# A minibinder for the strand edge of NADPH-dependent 7-cyano-7-deazaguanine reductase

A helical glutamate sits beside an exposed β-strand at this site, placing a negative charge among the hydrophobic side chains a binder lays over it. The target is NADPH-dependent 7-cyano-7-deazaguanine reductase from Bacteria candidate phyla, and the binder has 63 residues. All structures and outcomes here are predictions, and none rests on a binding measurement.

Target sequence: MSDTTFKQYEENEDYKERSASEIRSEIKKEAPLLSFEFQEQGEGEHWVTIASPEFTAICPFSNWPDFGSVEIQYVPNKKCLELKSFKIYINSYRNVKVFHETVTEIIFADFLEAVEPKKAKIVVDMNVRGNIKTICKKYYNCLDTSN

Starting binder: QRRRKVSIIIDEMKILDNGWLYVRITIRDENGNEISEMIYFFPPGIDEEDLEDYLARIRERFQ

This is the structural model for those sequences.
């Protein structure tokens, strides 16, 4: 019996985004972000930039891979991000179906937990695929607000 | 949860020299501080209804 329906083909293109907590839990098992101790001697802000120009994840709607870059800039407090773990962590997203806005939240949350910086900024800059260009940014300041 | 404590604002929308539509959206906390920024570039000639549908779906993901 070769019974094929329109709904079967349409539903193969539908995607339910997995929850952010499920994605974070799975990635922490296999590719956790690591940090190492850093002693800062108190004057001025010491900014660190970490970037991966080869970020890939799966578009939830099209099931096609999206390509882009991830850059994190931060002022360390007592820890710095360990770069080998960052490379492995970023590569772990290659088969994850997630919106660009959501993955930005996830990566930044994991970074903040691992490094506990004074200040940080993430930029997820995705190449044009499927007619739209997206750049997502998020900011953190441990002092949070002067106001 | 926390999604109800933020505001989502279209800060800028303009047509660039190359004909693409630039849209800047910020997410602000209860104190008005910018905590997230999303920049979208839509191709020339995007239908206004398609644009509004896309923006509405973005708002749903943050509410």
């Amino acid at each position: 019996m070769s019974d094929t329906t329109f709904k079967q083909y349409e539903e193969n293109e539908d995607y339910k985004e997995r929850s952010a907590s499920e994605i974070r839990s799975e990635i922490k098992k296999e590719a956790p972000l690591l940090s190492f101790e850093f002693q800062e001697q108190g004057e001025g802000e010491h900014w660190v930039t970490i970037a991966s120009p080869e970020f890939t994840a799966i578009c939830p709607f099209s099931n096609w891979p999206d390509f882009g870059s991830v850059e994190i800039q931060y002022v360390p407090n007592k820890k710095c991000l360990e770069l080998k773990s960052f490379k492995i962590y970023i590569n772990s997203y290659r088969n994850v179906k997630v919106f660009h806005e959501t993955v930005t939240e996830i990566i930044f949350a994991d970074f903040l937990e691992a490094v506990e910086p004074k200040k940080a900024k993430i930029v997820v800059d995705m190449n044009v695929r499927g007619n739209i260009k997206t750049i997502c940014k998020k900011y953190y300041n441990c002092l949070d607000t002067s106001n | 949860q926390r999604r109800r404590k933020v505001s989502i604002i279209i800060d800028e929308m303009k047509i660039l020299d190359n004909g693409w539509l630039y849209v800047r959206i910020t997410i602000r906390d209860e104190n008005g501080n910018e905590i997230s920024e999303m920049i979208y570039f839509f191709p020339p000639g995007i239908d206004e209804e398609d644009l509004e549908d896309y923006l509405a779906r973005i708002r749903e993901r943050f509410q």

Binder strand 3 pairs with the target strand through backbone hydrogen bonds, from I35, E37, I39 and F41 to target Y139, K137, I135 and K133 respectively. Binder M38, Y40, R61 and F62 surround the glutamate, target E101. Each variant is made from the running best and compared with it.

## The middle of strand 3

S36->G makes the binder more likely to bind, by the model. The serine only grazes target E105, K137, K138 and Y139, and glycine stays near all but E105. Removing a side chain may let the strands settle together, though the contacts do not establish this. G36 is carried forward.

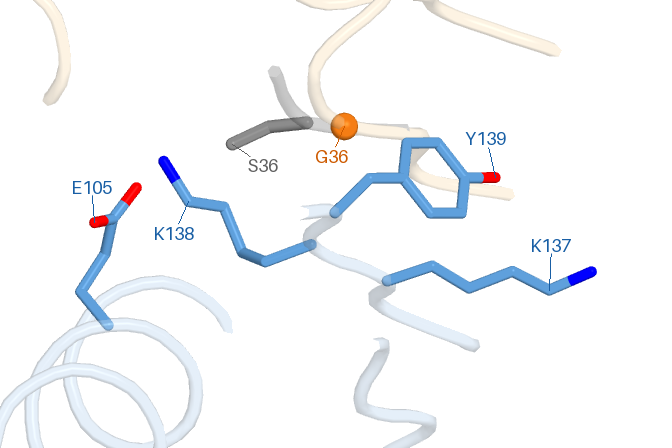
S36->G beside target E105, K137, K138 and Y139, with the old side chain gray, the new one orange and target residues blue. Each close-up shows one of several predicted models, with close polar atoms joined by dashes; the text goes by what most predictions agree on, which may be fewer bonds.

Y40->K comes out behind in the prediction. The tyrosine hydrogen-bonds to target E101 and rests against both it and T134. Lysine forms a salt bridge with E101 and a hydrogen bond to T134, but no longer lies against E101, and binder R57 leaves target F61. The ring's broad surface seems worth more than the charge pair.

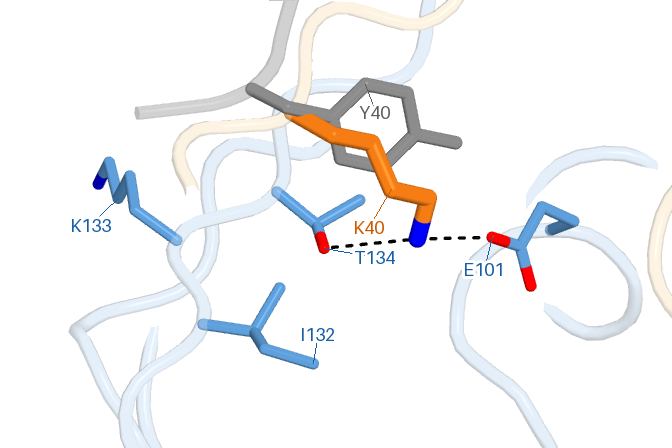
Y40->K with target E101, I132, K133 and T134.

With E37->Y, the binder is far less likely to bind, by the model. Besides pairing through its backbone, the glutamate lies along target K137, forms a salt bridge with it and hydrogen-bonds to Y139. The variant cannot be placed reliably, suggesting that a bulky neutral ring is a poor substitute for the carboxylate.

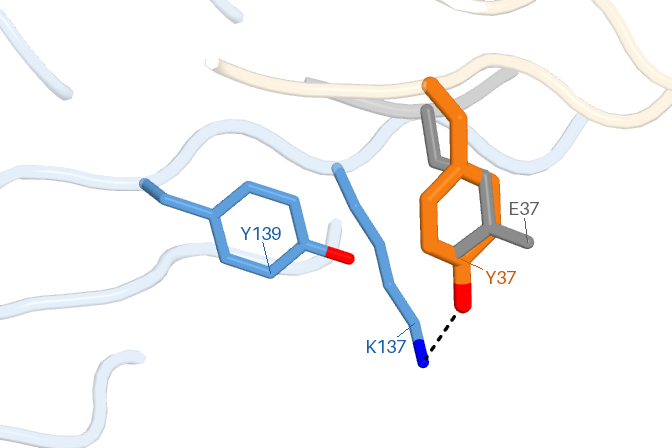
E37->Y with target K137 and Y139.

## Strand 2 and the end of strand 3

I27->Q with F41->Y comes out ahead in the prediction. On strand 2, the isoleucine only brushes target K138, whereas the glutamine amide accepts a hydrogen bond from it. Y41 keeps the phenylalanine's backbone pairing and side-chain contact with target K133. The new bond is a plausible cause, but neither mutation is tested alone. Both join the running best.

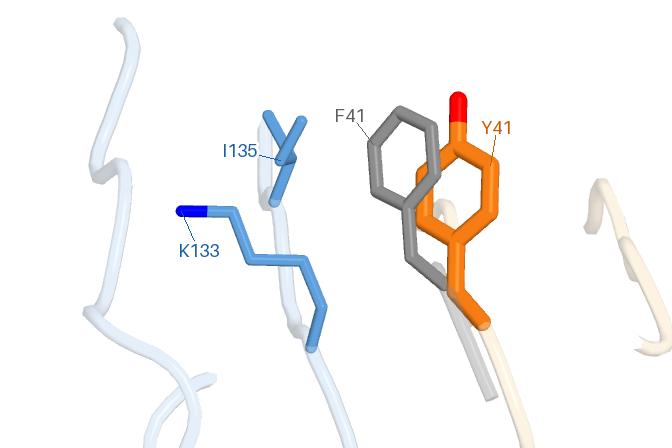
F41->Y with target K133 and I135.

Combining Y41->W, P43->Y and R57->V puts the design far behind in the prediction. W41 retains target K133 and reaches I135, while Y43 adds a backbone hydrogen bond to N131, which the proline only leans on. On the helix, position 57 trades target F61 for F6. These contacts do not explain the drop, and no single mutation can be blamed.

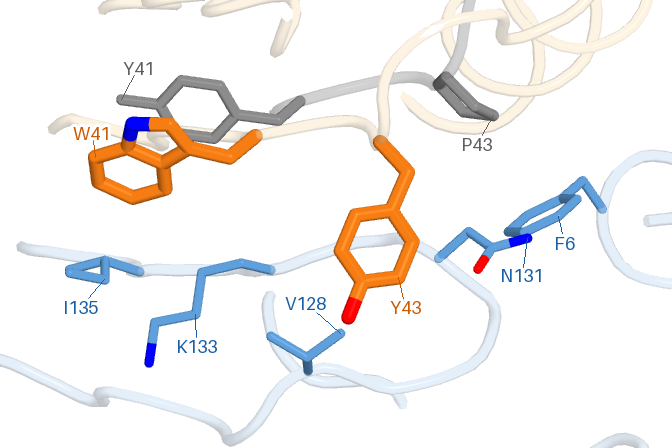
Y41->W and P43->Y with target F6, V128, N131, K133 and I135.

I25->A leaves the prediction about level. Neither side chain at this strand 2 position touches the target consistently, although binder M38 loses contact with target E101. The running best keeps I25.

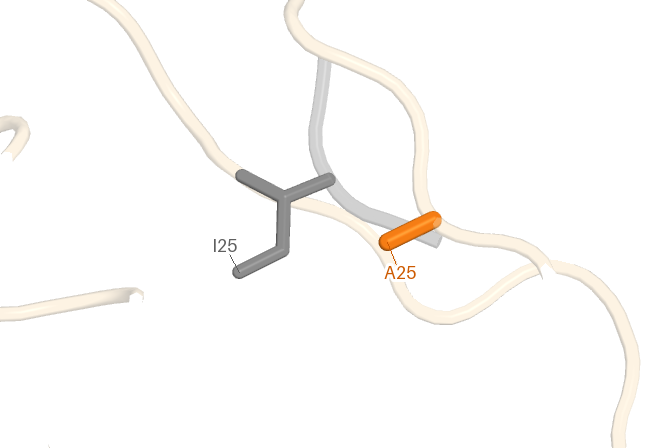
I25->A, with no target residue near enough to draw.

## The helix end and its surroundings

The F62->L variant is more likely to bind, by the model. Leucine sits against target E101 as phenylalanine does, and binder M38 gains contact with target C136. A smaller hydrophobic side chain may give the neighboring methionine room to settle. L62 is kept.

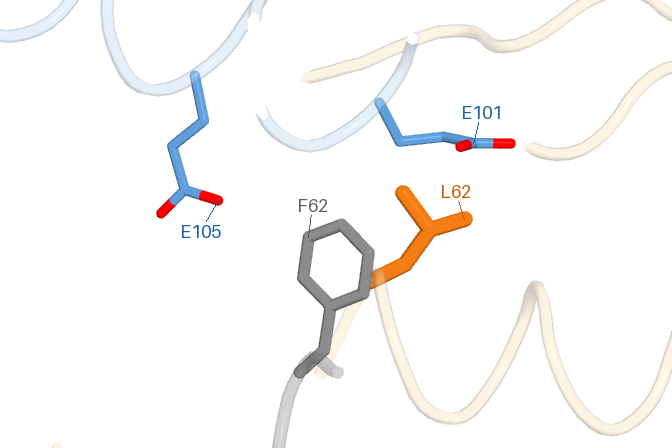
F62->L with target E101 and E105.

Together, M38->F, G45->T and R61->Y come out behind in the prediction. F38 adds target E101 to the methionine's contact with C136, and loop position 45 stays clear of the target. R61 lies against target F99 and forms a salt bridge with E101, while Y61 merely skims T102. The binder shifts, and losing the arginine is one possible cause.

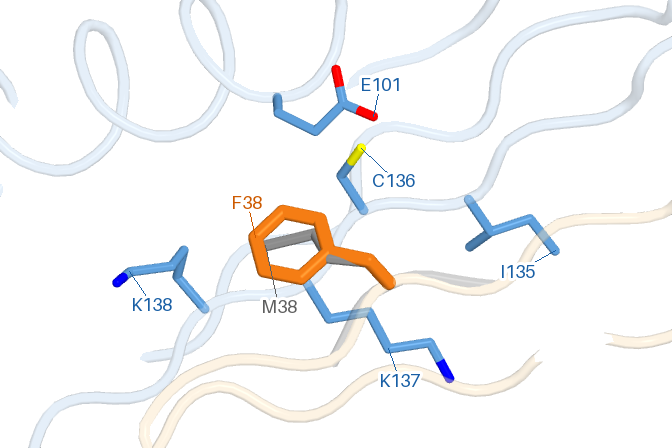
M38->F with target E101, I135, C136, K137 and K138.

I35->R paired with R61->W is far less likely to bind, by the model. R35 preserves the backbone bond to target Y139, and W61 still covers F99 but cannot form the salt bridge to E101. The binder moves, with its Y40 no longer resting on E101 and its Q27 gaining a hydrogen bond to target E105. This again suggests a need for charge at 61, though R35 may contribute.

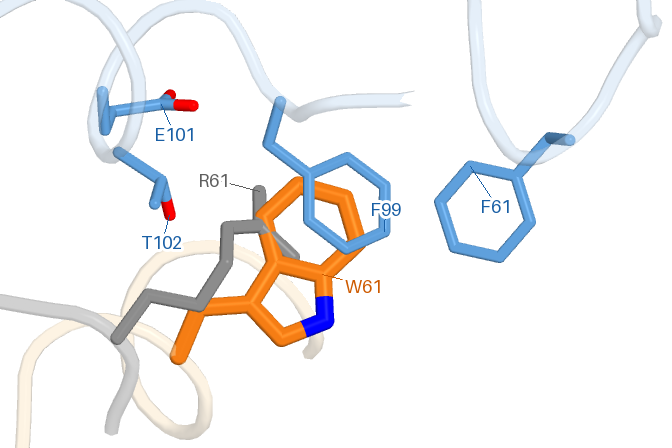
R61->W with target F61, F99, E101 and T102.

## The hairpin of strands 2 and 3

N33->R makes no real difference in the prediction. The loop asparagine is only just within reach of target D144, whereas arginine lies against it and forms a salt bridge. A charge pair at the rim may gain little over contact with water. N33 stays.

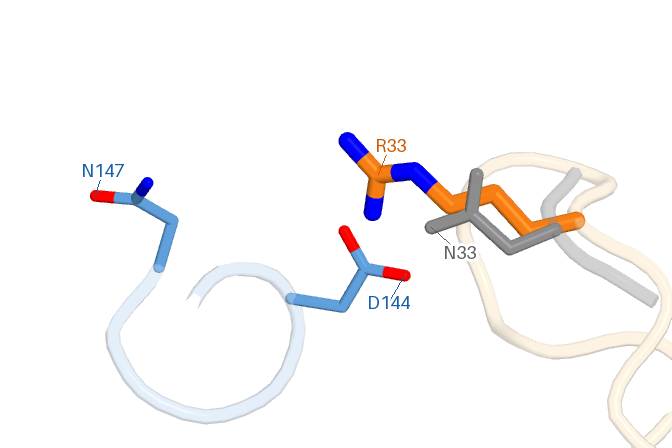
N33->R with target D144 and N147.

The variant carrying E37->R and Y40->G falls far behind in the prediction. No dependable binding arrangement emerges. Arginine would put a positive charge beside target K137, and glycine removes the ring that meets target E101 and T134. Either change could be enough.

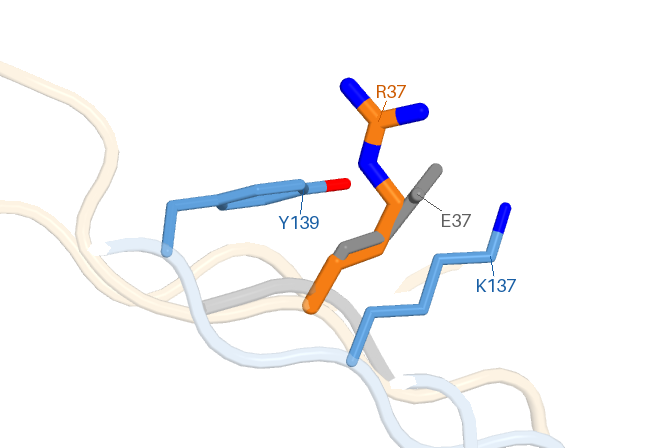
E37->R, overlaid on the earlier design's pose, with target K137 and Y139.

I25->A, now in the L62 background, is less likely to bind, by the model. Position 25 still has no lasting target contact. Binder Q27 gains a hydrogen bond to target E105 and binder I58 meets E101, but M38 loses target C136. The isoleucine may support the interface indirectly, to a degree that depends on its neighbors.

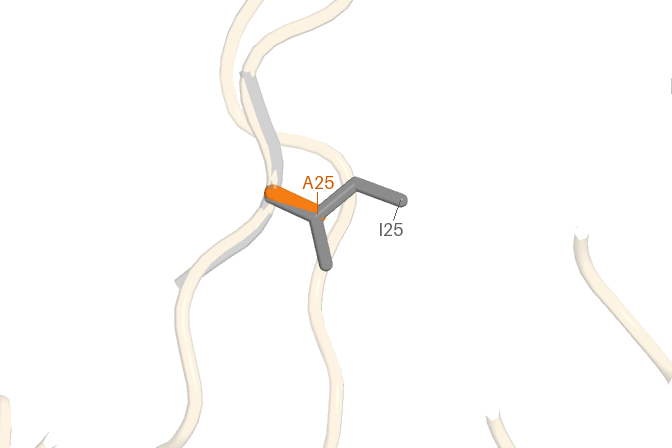
I25->A in the L62 background, with no target residue close enough to show.

## The flanks of the paired strand

W20->R, E34->V and D50->Q jointly come out ahead in the prediction. Position 20 exchanges a glancing contact with target N131 for one with K133, and V34 rests on target Y139 as the glutamate does. Q50 removes a negative charge near target D3, which may relieve repulsion, though the credit cannot be divided. Binder E37 loses its salt bridge to K137 but stays against it. All three mutations enter the running best.

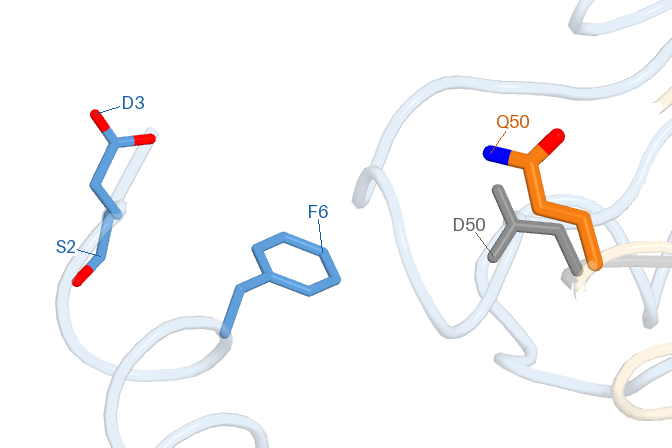
D50->Q with target S2, D3 and F6.

With E37->M, Y41->G and F42->K, the design is far less likely to bind, by the model. Its position on the target becomes uncertain. The mutations remove the carboxylate that hydrogen-bonds to target Y139, the ring on K133 and the hydrophobic cover of I132. Glycine may also loosen the strand, but the effects cannot be separated.

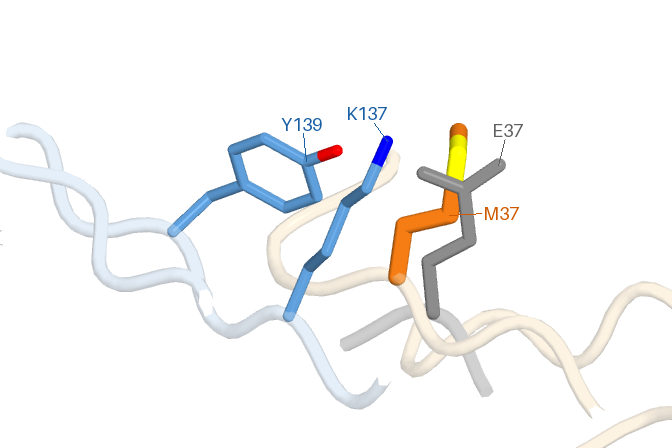
E37->M, superimposed on the earlier design's pose, with target K137 and Y139.

After Y22->F, the prediction is essentially unchanged. Neither ring on strand 2 holds a target contact, so the hydroxyl appears dispensable. Binder D29 moves away from the like-charged target D144 without evident benefit, and Y22 remains.

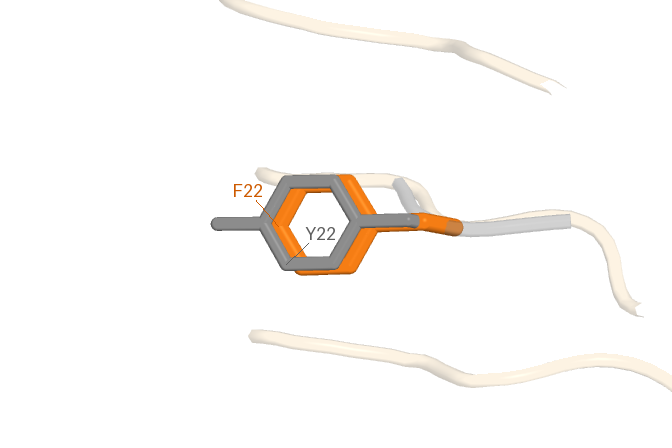
Y22->F, with no target residue in drawing range.

F42->M, R57->Y and E60->K leave the design behind in the prediction. M42 gives up the phenylalanine's contact with target I132 and only grazes N131. Helix positions 57 and 60, previously without stable contacts, now engage: Y57 meets target F6, E10, F61 and F99, and K60 forms a salt bridge with E10. Binder R20 also hydrogen-bonds to N131. These additions may fail to repay the loss at I132.

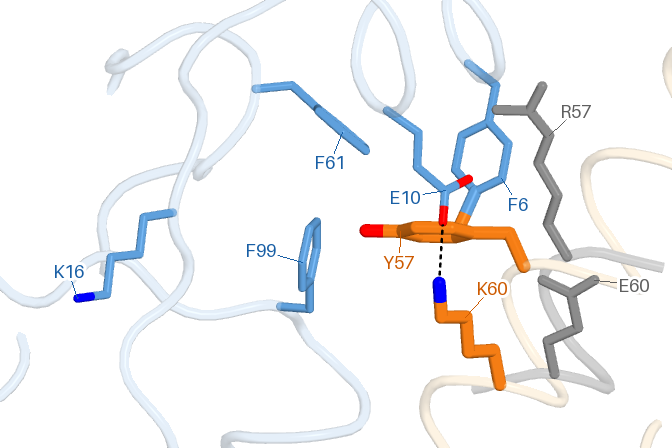
R57->Y and E60->K with target F6, E10, K16, F61 and F99.

## What the site favors

The best design overall carries W20->R, I27->Q, E34->V, S36->G, F41->Y, D50->Q and F62->L. It comes out far ahead of the start in the prediction, with a confidently modelled interface.

Final binder: QRRRKVSIIIDEMKILDNGRLYVRITQRDENGNVIGEMIYYFPPGIDEEQLEDYLARIRERLQ

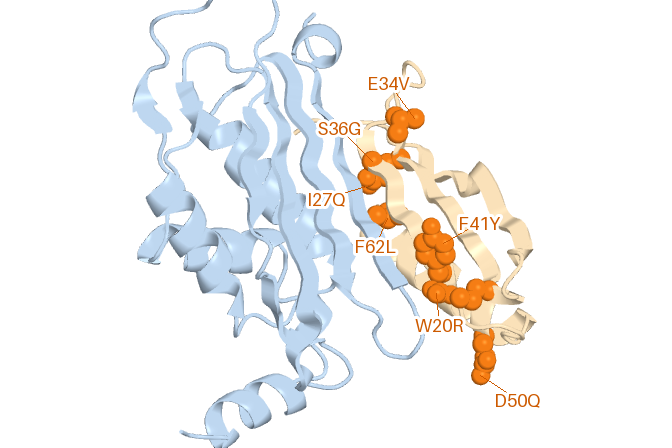
The final complex, with the target pale blue, the binder pale orange and side chains that differ from the start as orange spheres.

The predictions favor intact backbone pairing through binder positions 35, 37, 39 and 41, with glycine over serine at 36. Glutamate is preferred at 37, beside target K137 and Y139, and every variant replacing it falls far behind. Around target E101, they favor tyrosine at 40 and leucine at 62. Combined variants also point to arginine at 61, methionine at 38 and aromatic rings at 41 and 42, against target K133 and I132.

On the flanks, a hydrogen-bond acceptor at 27 and a neutral side chain at 50 accompany predicted gains, though neither is isolated. The predictions argue against trimming I25 in the L62 background, swapping Y40 for lysine, or trading central contacts for extra ones at the rim.